The binder lies across a loop-rich face of thiamine-phosphate synthase from Bacillota, an enzyme that helps make vitamin B1. The patch is mixed: greasy side chains sit among lysines and aspartates, and stretches of exposed backbone offer hydrogen-bonding partners. Nothing here has been measured at the bench: the structures and the outcomes are all computed.

Target, thiamine-phosphate synthase: MLELYLVSDRSWLNDRPLEEDIEQAILGGVTMVQLREKNLTDEEFTIQAKKVKTICSKYHIPFIINDNVAVALAVDSDGIHIGQDDQPVKRVRKIIGPHKIIGVSAHNLKEALAAKEDGADYLGVGAMFNTSTKDDATAVSFTQLHEITTKIGLPVVAIGGINQDNCLLLKGTKIDGIAVVSAIMSAPDIKEAAAKLKAHARGIYD

Starting binder, a 78-residue minibinder: MSERLEKIAKEAKEYSKKAREALEKGDVSKSFEYVKKLGDKRIELKLYPPPEDREKVEEIIKEIDKLINAYMKLRESQ

Predicted structure:
Amino acid sequence: MLELYLVSDRSWLNDRPLEEDIEQAILGGVTMVQLREKNLTDEEFTIQAKKVKTICSKYHIPFIINDNVAVALAVDSDGIHIGQDDQPVKRVRKIIGPHKIIGVSAHNLKEALAAKEDGADYLGVGAMFNTSTKDDATAVSFTQLHEITTKIGLPVVAIGGINQDNCLLLKGTKIDGIAVVSAIMSAPDIKEAAAKLKAHARGIYD
Amino acid sequence: MSERLEKIAKEAKEYSKKAREALEKGDVSKSFEYVKKLGDKRIELKLYPPPEDREKVEEIIKEIDKLINAYMKLRESQ
Repeated sequence: MLELYLVSDRSWLNDRPLEEDIEQAILGGVTMVQLREKNLTDEEFTIQAKKVKTICSKYHIPFIINDNVAVALAVDSDGIHIGQDDQPVKRVRKIIGPHKIIGVSAHNLKEALAAKEDGADYLGVGAMFNTSTKDDATAVSFTQLHEITTKIGLPVVAIGGINQDNCLLLKGTKIDGIAVVSAIMSAPDIKEAAAKLKAHARGIYD
Repeated sequence: MSERLEKIAKEAKEYSKKAREALEKGDVSKSFEYVKKLGDKRIELKLYPPPEDREKVEEIIKEIDKLINAYMKLRESQ
């Protein structure tokens, strides 16, 4: 379910609608989709989210909204993913109800334990790999990742700079999945990129 | 309760038992494989609940949470 988690990004769209690229990723083997929009109004985000939800529903793929509780409610997504600077997990749970998925970004065991206590259903832990100096401020070591996965008792998805060249370095960390952005979204053939990464990443979970 | 829910409830108890047994044998890695399967069932129930048994789904999720927490406490005492 979490094995190959796509997080969307508009950076590589040319003239194609975002939902078409997401559909290609699903056809390649993506198991879960998070829609992330940073520069849209809530109305615009809701419109995009309805299109992406239609695609995800067609293939029975879980559909998650990043950050925006109002949009998640408006489109009746399967859940929401929130970071440490977003609304508290307990407040989000109260708003969206007991049956929706809440994923939480965590960078260390303290954050992971707090998220679990407050009602998170899974964790995103990263960034694991980065090429940007700004991302180094939130980097997570393999030791920290392993500490979280072995102590938390929630599903953990690793994120941050993961691609076909480095994903097998995560073997032995006891993660439940990987979340990727550019490894799929920037590819010239999105379906093929997702399929190759899905097949390669199986070596993490063996 | 639906046949699907009965199966999930039975599997959750079996995974919890296997996790505990592996931990008692010192196979920490194997024990954690079973606990991850509990987590997978929990998410599956939240995403795809049988509509006719909503109260029972919530009961099973609570039981899975208790089983996971019991395992984590046992592991800490190791």

The binder's second and third helices do most of the touching. Helix 2 runs past the target's Met1, Pro62, Ile101, Asp121 and Pro155, and its Phe32 and Lys36 face Thr150, Lys174 and Asp176. Helix 3 covers His99, Lys116, Thr150 and Gly153. Each round below edits the running best, which at first is this starting binder.

### Round 1: Arg42 and Met72

The edits are p.Arg42Lys on helix 2 and p.Met72Glu on helix 3. Arg42 forms a salt bridge with the target's Asp121, while Met72 only grazes a group of residues around Lys116 and Thr150.

The pair is predicted to bind about as tightly as the running best, which stays as it was. Glu72 gains a salt bridge with Lys116, but Lys42 has only slight contact with Asp121. One charge pairing may be making up for the other.

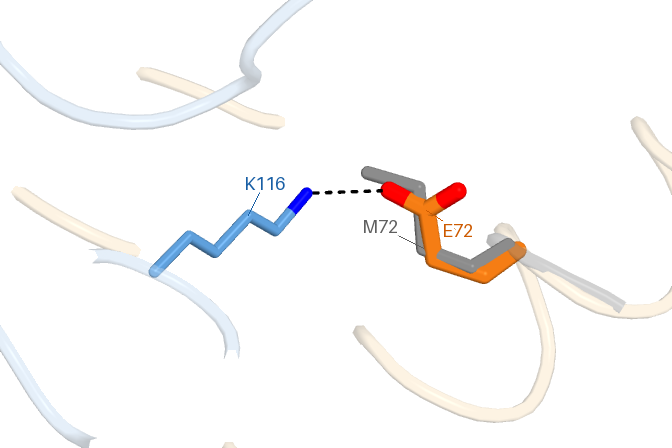
p.Met72Glu beside the target's Lys116, with the old side chain in gray, the new one in orange and the target's residue in blue. Throughout, dashed lines are the polar contacts of just the one model drawn; the text counts only contacts that most of the models share.

### Round 2: Phe32 and Lys46

Both edits, p.Phe32Gln and p.Lys46Glu, fall on helix 2. Phe32 packs against the target's Thr150 and Lys174. Lys46 forms a salt bridge with Asp121, hydrogen-bonds to the backbone of Pro98 and Lys100, and sits close to the like-charged Arg93.

This variant is predicted to bind far more weakly, so neither edit is kept. The model gives no reliable placement for the new side chains. Glu46 would put a negative charge near Asp121, and Gln32 gives up an aromatic ring; either could hurt, and the round can't separate them.

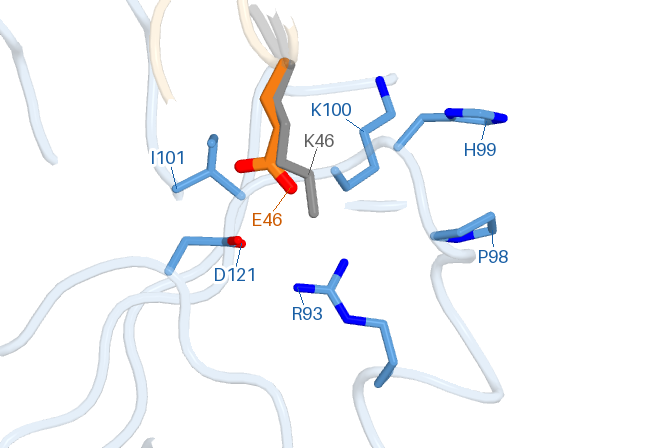
p.Lys46Glu in the region of the target's Arg93, Pro98, His99, Lys100 and Asp121.

### Round 3: Lys46 and Met72

Lys46 changes again, this time as p.Lys46Tyr, together with p.Met72Leu. The old contacts are those already described: Lys46 at Asp121 and the Pro98–Lys100 backbone, Met72 lightly touching its neighbors.

The double edit is predicted to bind more weakly, and the running best is unchanged. Again the new contacts can't be read with confidence. Tyrosine has no positive charge to pair with Asp121, which may be part of the cost, though the leucine could also contribute.

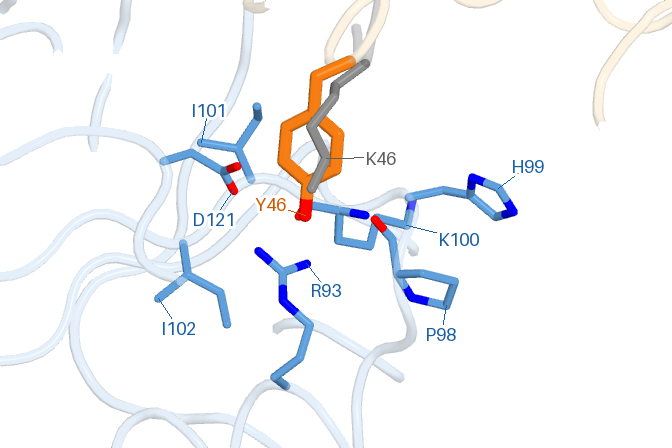
p.Lys46Tyr near the target's Arg93, His99, Lys100 and Asp121.

### Round 4: Ile43 and Asn69

Here p.Ile43Ser on helix 2 joins p.Asn69Trp on helix 3. Ile43 packs against the target's Met1 and Pro155; Asn69 hydrogen-bonds to Lys116.

The variant is predicted to bind far more weakly and is dropped. No trustworthy pose shows where the new residues go. Serine is too small and polar to replace isoleucine's greasy contact, and tryptophan is much bulkier than asparagine, so either edit may be to blame.

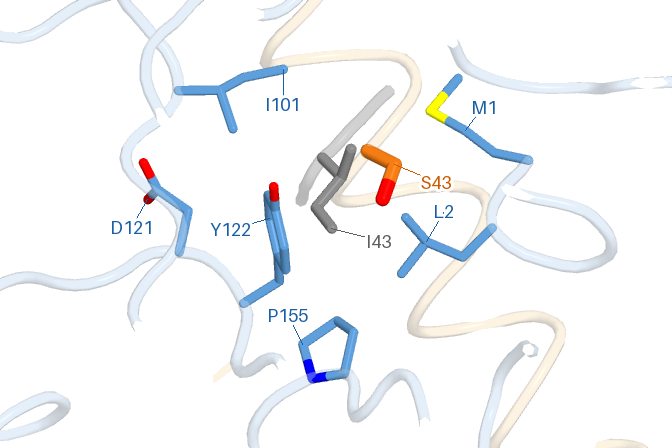
p.Ile43Ser near the target's Met1, Ile101, Tyr122 and Pro155.

### Round 5: Gly39

A single edit, p.Gly39Pro, changes a helix 2 residue that has only a light touch on the target's Pro155.

The predicted binding is about the same, and glycine stays in the running best. Pro39 does pack against Leu154 and Pro155. That extra contact may be offset by proline's poor fit within a helix, where its backbone can't donate the usual hydrogen bond.

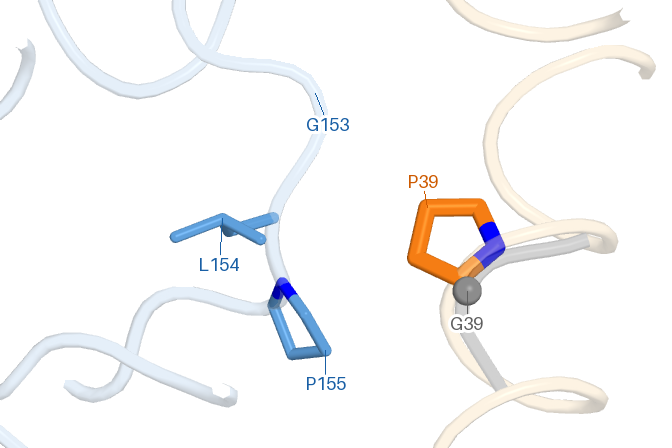
p.Gly39Pro against the target's Leu154 and Pro155.

### Round 6: Lys36

The edit is p.Lys36Met, on helix 2. Lys36 packs against the target's Asp176 and forms a salt bridge with it.

Methionine is predicted to bind more weakly, so Lys36 remains. The model offers no dependable view of the new contacts. The likely loss is charge: methionine is long and flexible, but it can't pair with an aspartate.

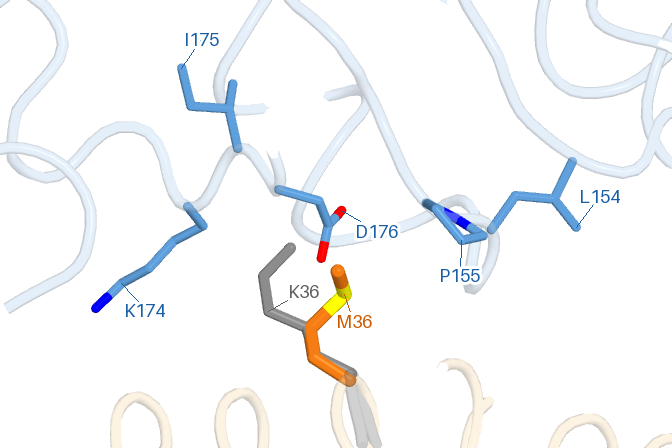
p.Lys36Met near the target's Lys174, Ile175 and Asp176.

### Round 7: Lys36 again

Now the same position loses its side chain altogether, with p.Lys36Gly. The contacts at stake are again the packing and salt bridge with Asp176.

This edit is predicted to bind far more weakly, and the running best still carries Lys36. The pose is too uncertain to interpret. Glycine removes both charge and bulk, and it also tends to loosen helices, which may explain a larger loss than methionine's.

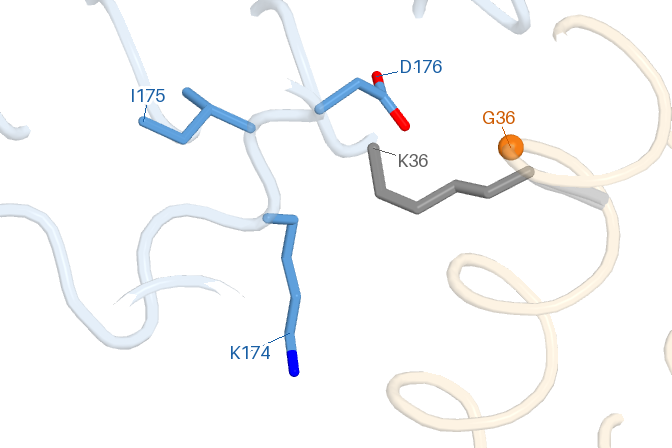
p.Lys36Gly near the target's Lys174, Ile175 and Asp176.

### Round 8: Ile68

On helix 3, p.Ile68Arg replaces a greasy residue that packs against the target's Gly153.

The edit is predicted to bind far more tightly and becomes the running best. Arg68 still packs on Gly153, and it adds hydrogen bonds to the backbone of Gly153 and Leu154 and a salt bridge with Asp176. A positive, hydrogen-bonding side chain plausibly suits this spot better than a purely greasy one.

The whole pose shifts too, so Arg68's own contacts may not be the full story. Lys36 loses its salt bridge with Asp176 but packs on Tyr205, Phe32 trades Thr150 for Ile175, and Asp40 is no longer close to the like-charged Asp176.

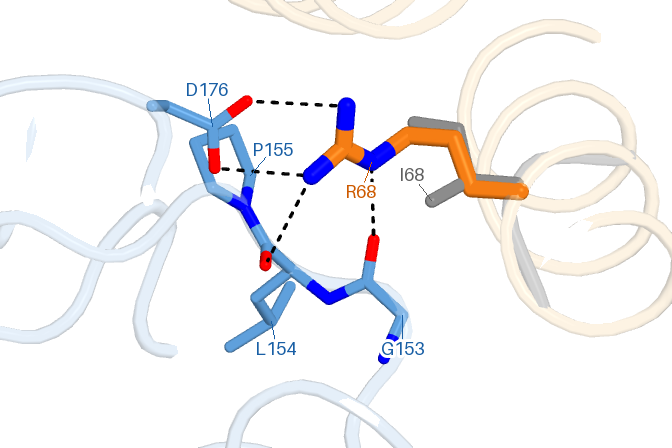
p.Ile68Arg beside the target's Gly153, Leu154 and Asp176.

### Round 9: Gly39 again

With Arg68 in place, p.Gly39Ile tests a larger side chain where glycine only brushes the target's Pro155.

It is predicted to bind far more weakly, so Gly39 stays. There is no confident pose to show why. Isoleucine's branched bulk may crowd a tight spot, but proline was tolerated here in the earlier pose, so size alone is not a firm explanation.

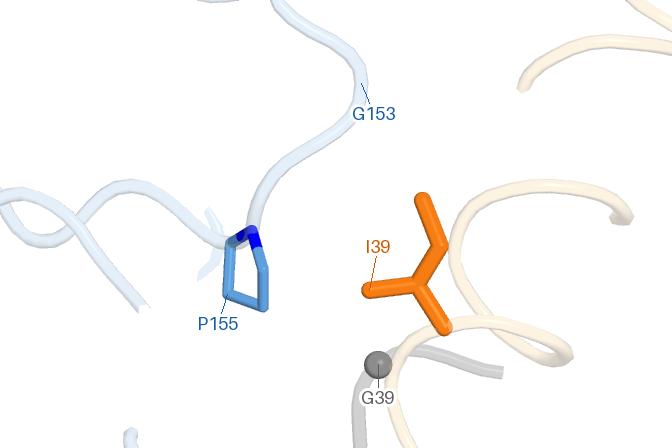
p.Gly39Ile near the target's Gly153 and Pro155.

### Round 10: Arg54

Helix 3 changes again with p.Arg54Tyr. Arg54 packs on the target's His99 and hydrogen-bonds to it.

The edit is predicted to bind more tightly, and Tyr54 joins Arg68 in the running best. The new residue packs on His99 without the modelled hydrogen bond. An aromatic ring against histidine's own ring may be worth more here than a flexible charged chain.

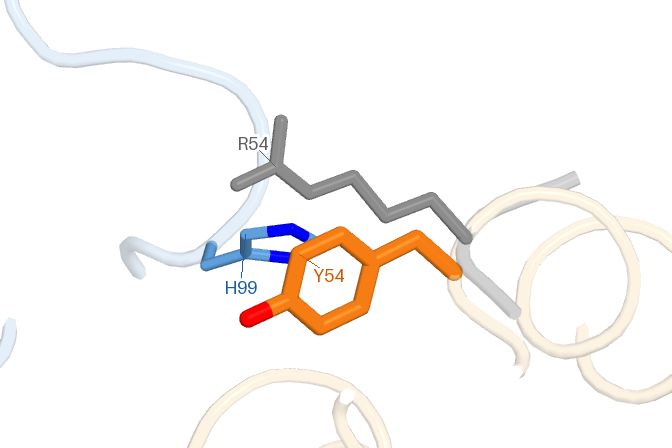
p.Arg54Tyr packing against the target's His99.

### Round 11: Phe32 and Ile43

Two helix 2 edits come together, p.Phe32Trp and p.Ile43Met. Phe32 now packs on the target's Lys174, Ile175 and Tyr205, and Ile43 on Met1 and Leu2.

The pair is predicted to bind far more weakly and is not kept. Met43 reaches more of the target, adding Ile101, Tyr122 and Pro155, but Trp32 keeps only Lys174. Hydrogen bonds from Ser29 to the Tyr205 backbone and from Asp40 to the Met1 backbone also vanish. The larger side chains may disturb the fit around them, though which one matters more is unclear.

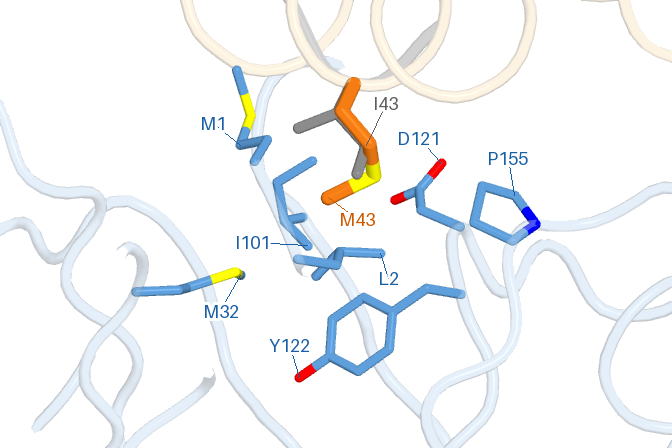
p.Ile43Met among the target's Met1, Leu2, Ile101, Tyr122 and Pro155.

### Round 12: Leu47

The edit is p.Leu47Phe, near the end of helix 2. Leu47 packs on the target's Pro62, Asp78 and Ile101.

Alone, it is predicted to bind far more weakly, and leucine stays. The model doesn't settle on a pose, so the contacts can't explain the loss. Phenylalanine's extra size is one possible cause.

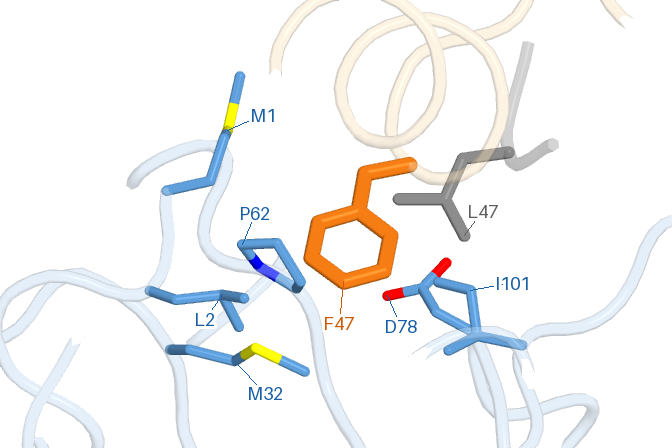
p.Leu47Phe near the target's Met1, Pro62, Asp78 and Ile101.

### Round 13: Lys36 and Leu47

The same p.Leu47Phe returns, now paired with p.Lys36Arg. Lys36 packs on the target's Asp176 and Tyr205; Leu47 has the contacts given in the previous round.

Together they are predicted to bind more tightly, and both enter the running best. Arg36 keeps the contacts with Asp176 and Tyr205. Phe47 leaves Ile101 but packs on Met1, His60, Ile61, Pro62 and Asp78, a broad surface for an aromatic ring. Since Phe47 fails alone in the predictions, the gain seems to depend on the arginine, but the contacts don't show how the two cooperate.

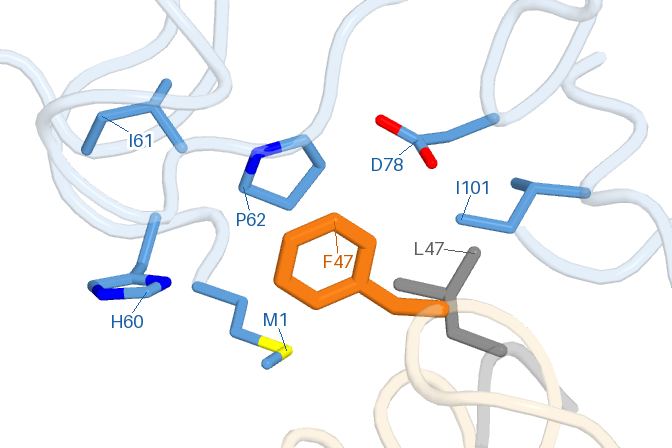
p.Leu47Phe packing near the target's Met1, His60, Ile61, Pro62 and Asp78.

### Round 14: Arg75

On helix 3, p.Arg75Tyr replaces a residue that packs on the target's Lys174 despite their like charges.

Predicted binding barely moves, and Arg75 stays. Tyr75 packs on both Thr150 and Lys174 and removes the charge clash, but the neighboring Glu76 loses its salt bridge with Lys174. Those effects may roughly cancel.

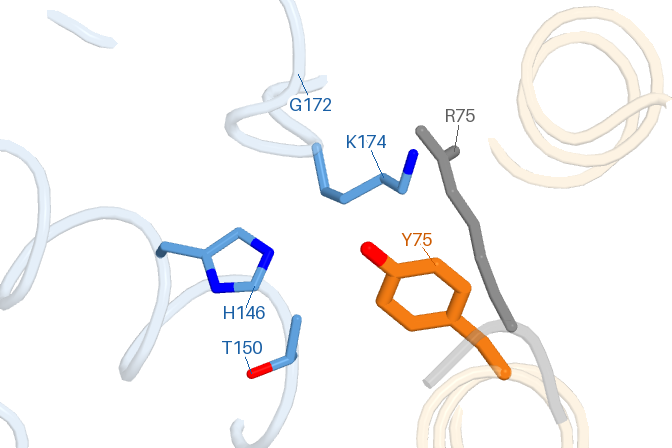
p.Arg75Tyr beside the target's Thr150 and Lys174.

### Round 15: Asp40

The edit is p.Asp40Leu on helix 2. Asp40 hydrogen-bonds to the backbone of the target's Met1.

Leucine is predicted to bind far more weakly, so Asp40 is retained. Leu40 packs on Leu2, Pro155 and Asp176, but it can't make the polar contact with Met1. The pose shifts as well: Phe32 leaves Lys174 and Ile175, and Arg36 leaves Tyr205. Extra greasy contact does not seem to repay those losses.

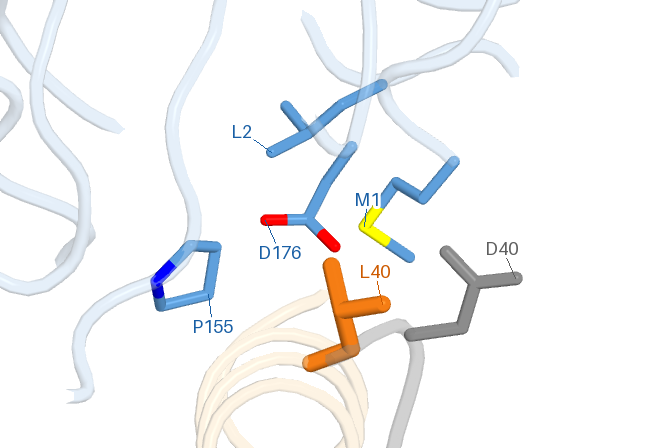
p.Asp40Leu near the target's Met1, Leu2, Pro155 and Asp176.

### The overall best

The best design carries four edits: p.Lys36Arg, p.Leu47Phe, p.Arg54Tyr and p.Ile68Arg. It is predicted to bind far more tightly than the starting binder, with a confident modelled interface.

Final binder: MSERLEKIAKEAKEYSKKAREALEKGDVSKSFEYVRKLGDKRIELKFYPPPEDYEKVEEIIKEIDKLRNAYMKLRESQ

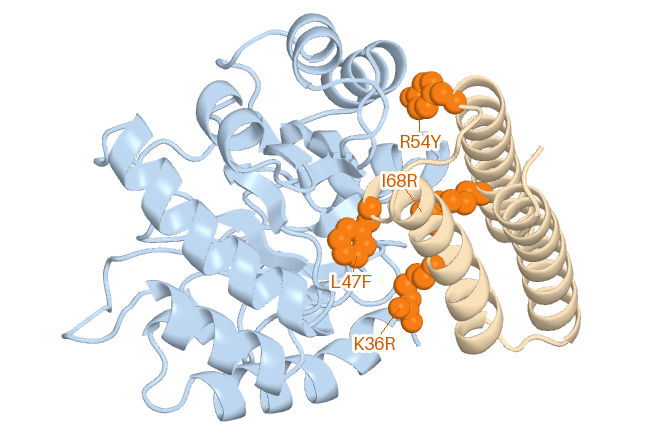
The whole final complex, with the target in pale blue, the binder in pale orange and the four changed side chains as orange spheres.

### What this target wants from a binder

The predictions favor a binder that matches each part of this mixed surface. Near Gly153, Leu154 and Asp176, the clearest choice is arginine at position 68, which combines charge pairing with backbone hydrogen bonds. Position 36 favors a long, positive side chain: methionine and glycine both lose ground, while arginine succeeds alongside Phe47.

By His99, tyrosine at position 54 is preferred to arginine. Around Met1 and the His60–Pro62 loop, phenylalanine at position 47 is useful only in the company of Arg36, so it is best treated as half of a pair. Asp40 is worth keeping for its hydrogen bond to the Met1 backbone.

Other lessons are less certain. Lys46 suits Asp121, and Phe32 and Ile43 appear to fit their greasy surroundings, but each was changed only alongside another residue. Gly39 tolerates proline in one pose and not isoleucine in another, while position 75 accepts arginine or tyrosine.

The main things to avoid are losing the positive charge facing Asp176, swapping Asp40 for a greasy residue, and assuming that a larger side chain or a longer list of contacts means tighter predicted binding.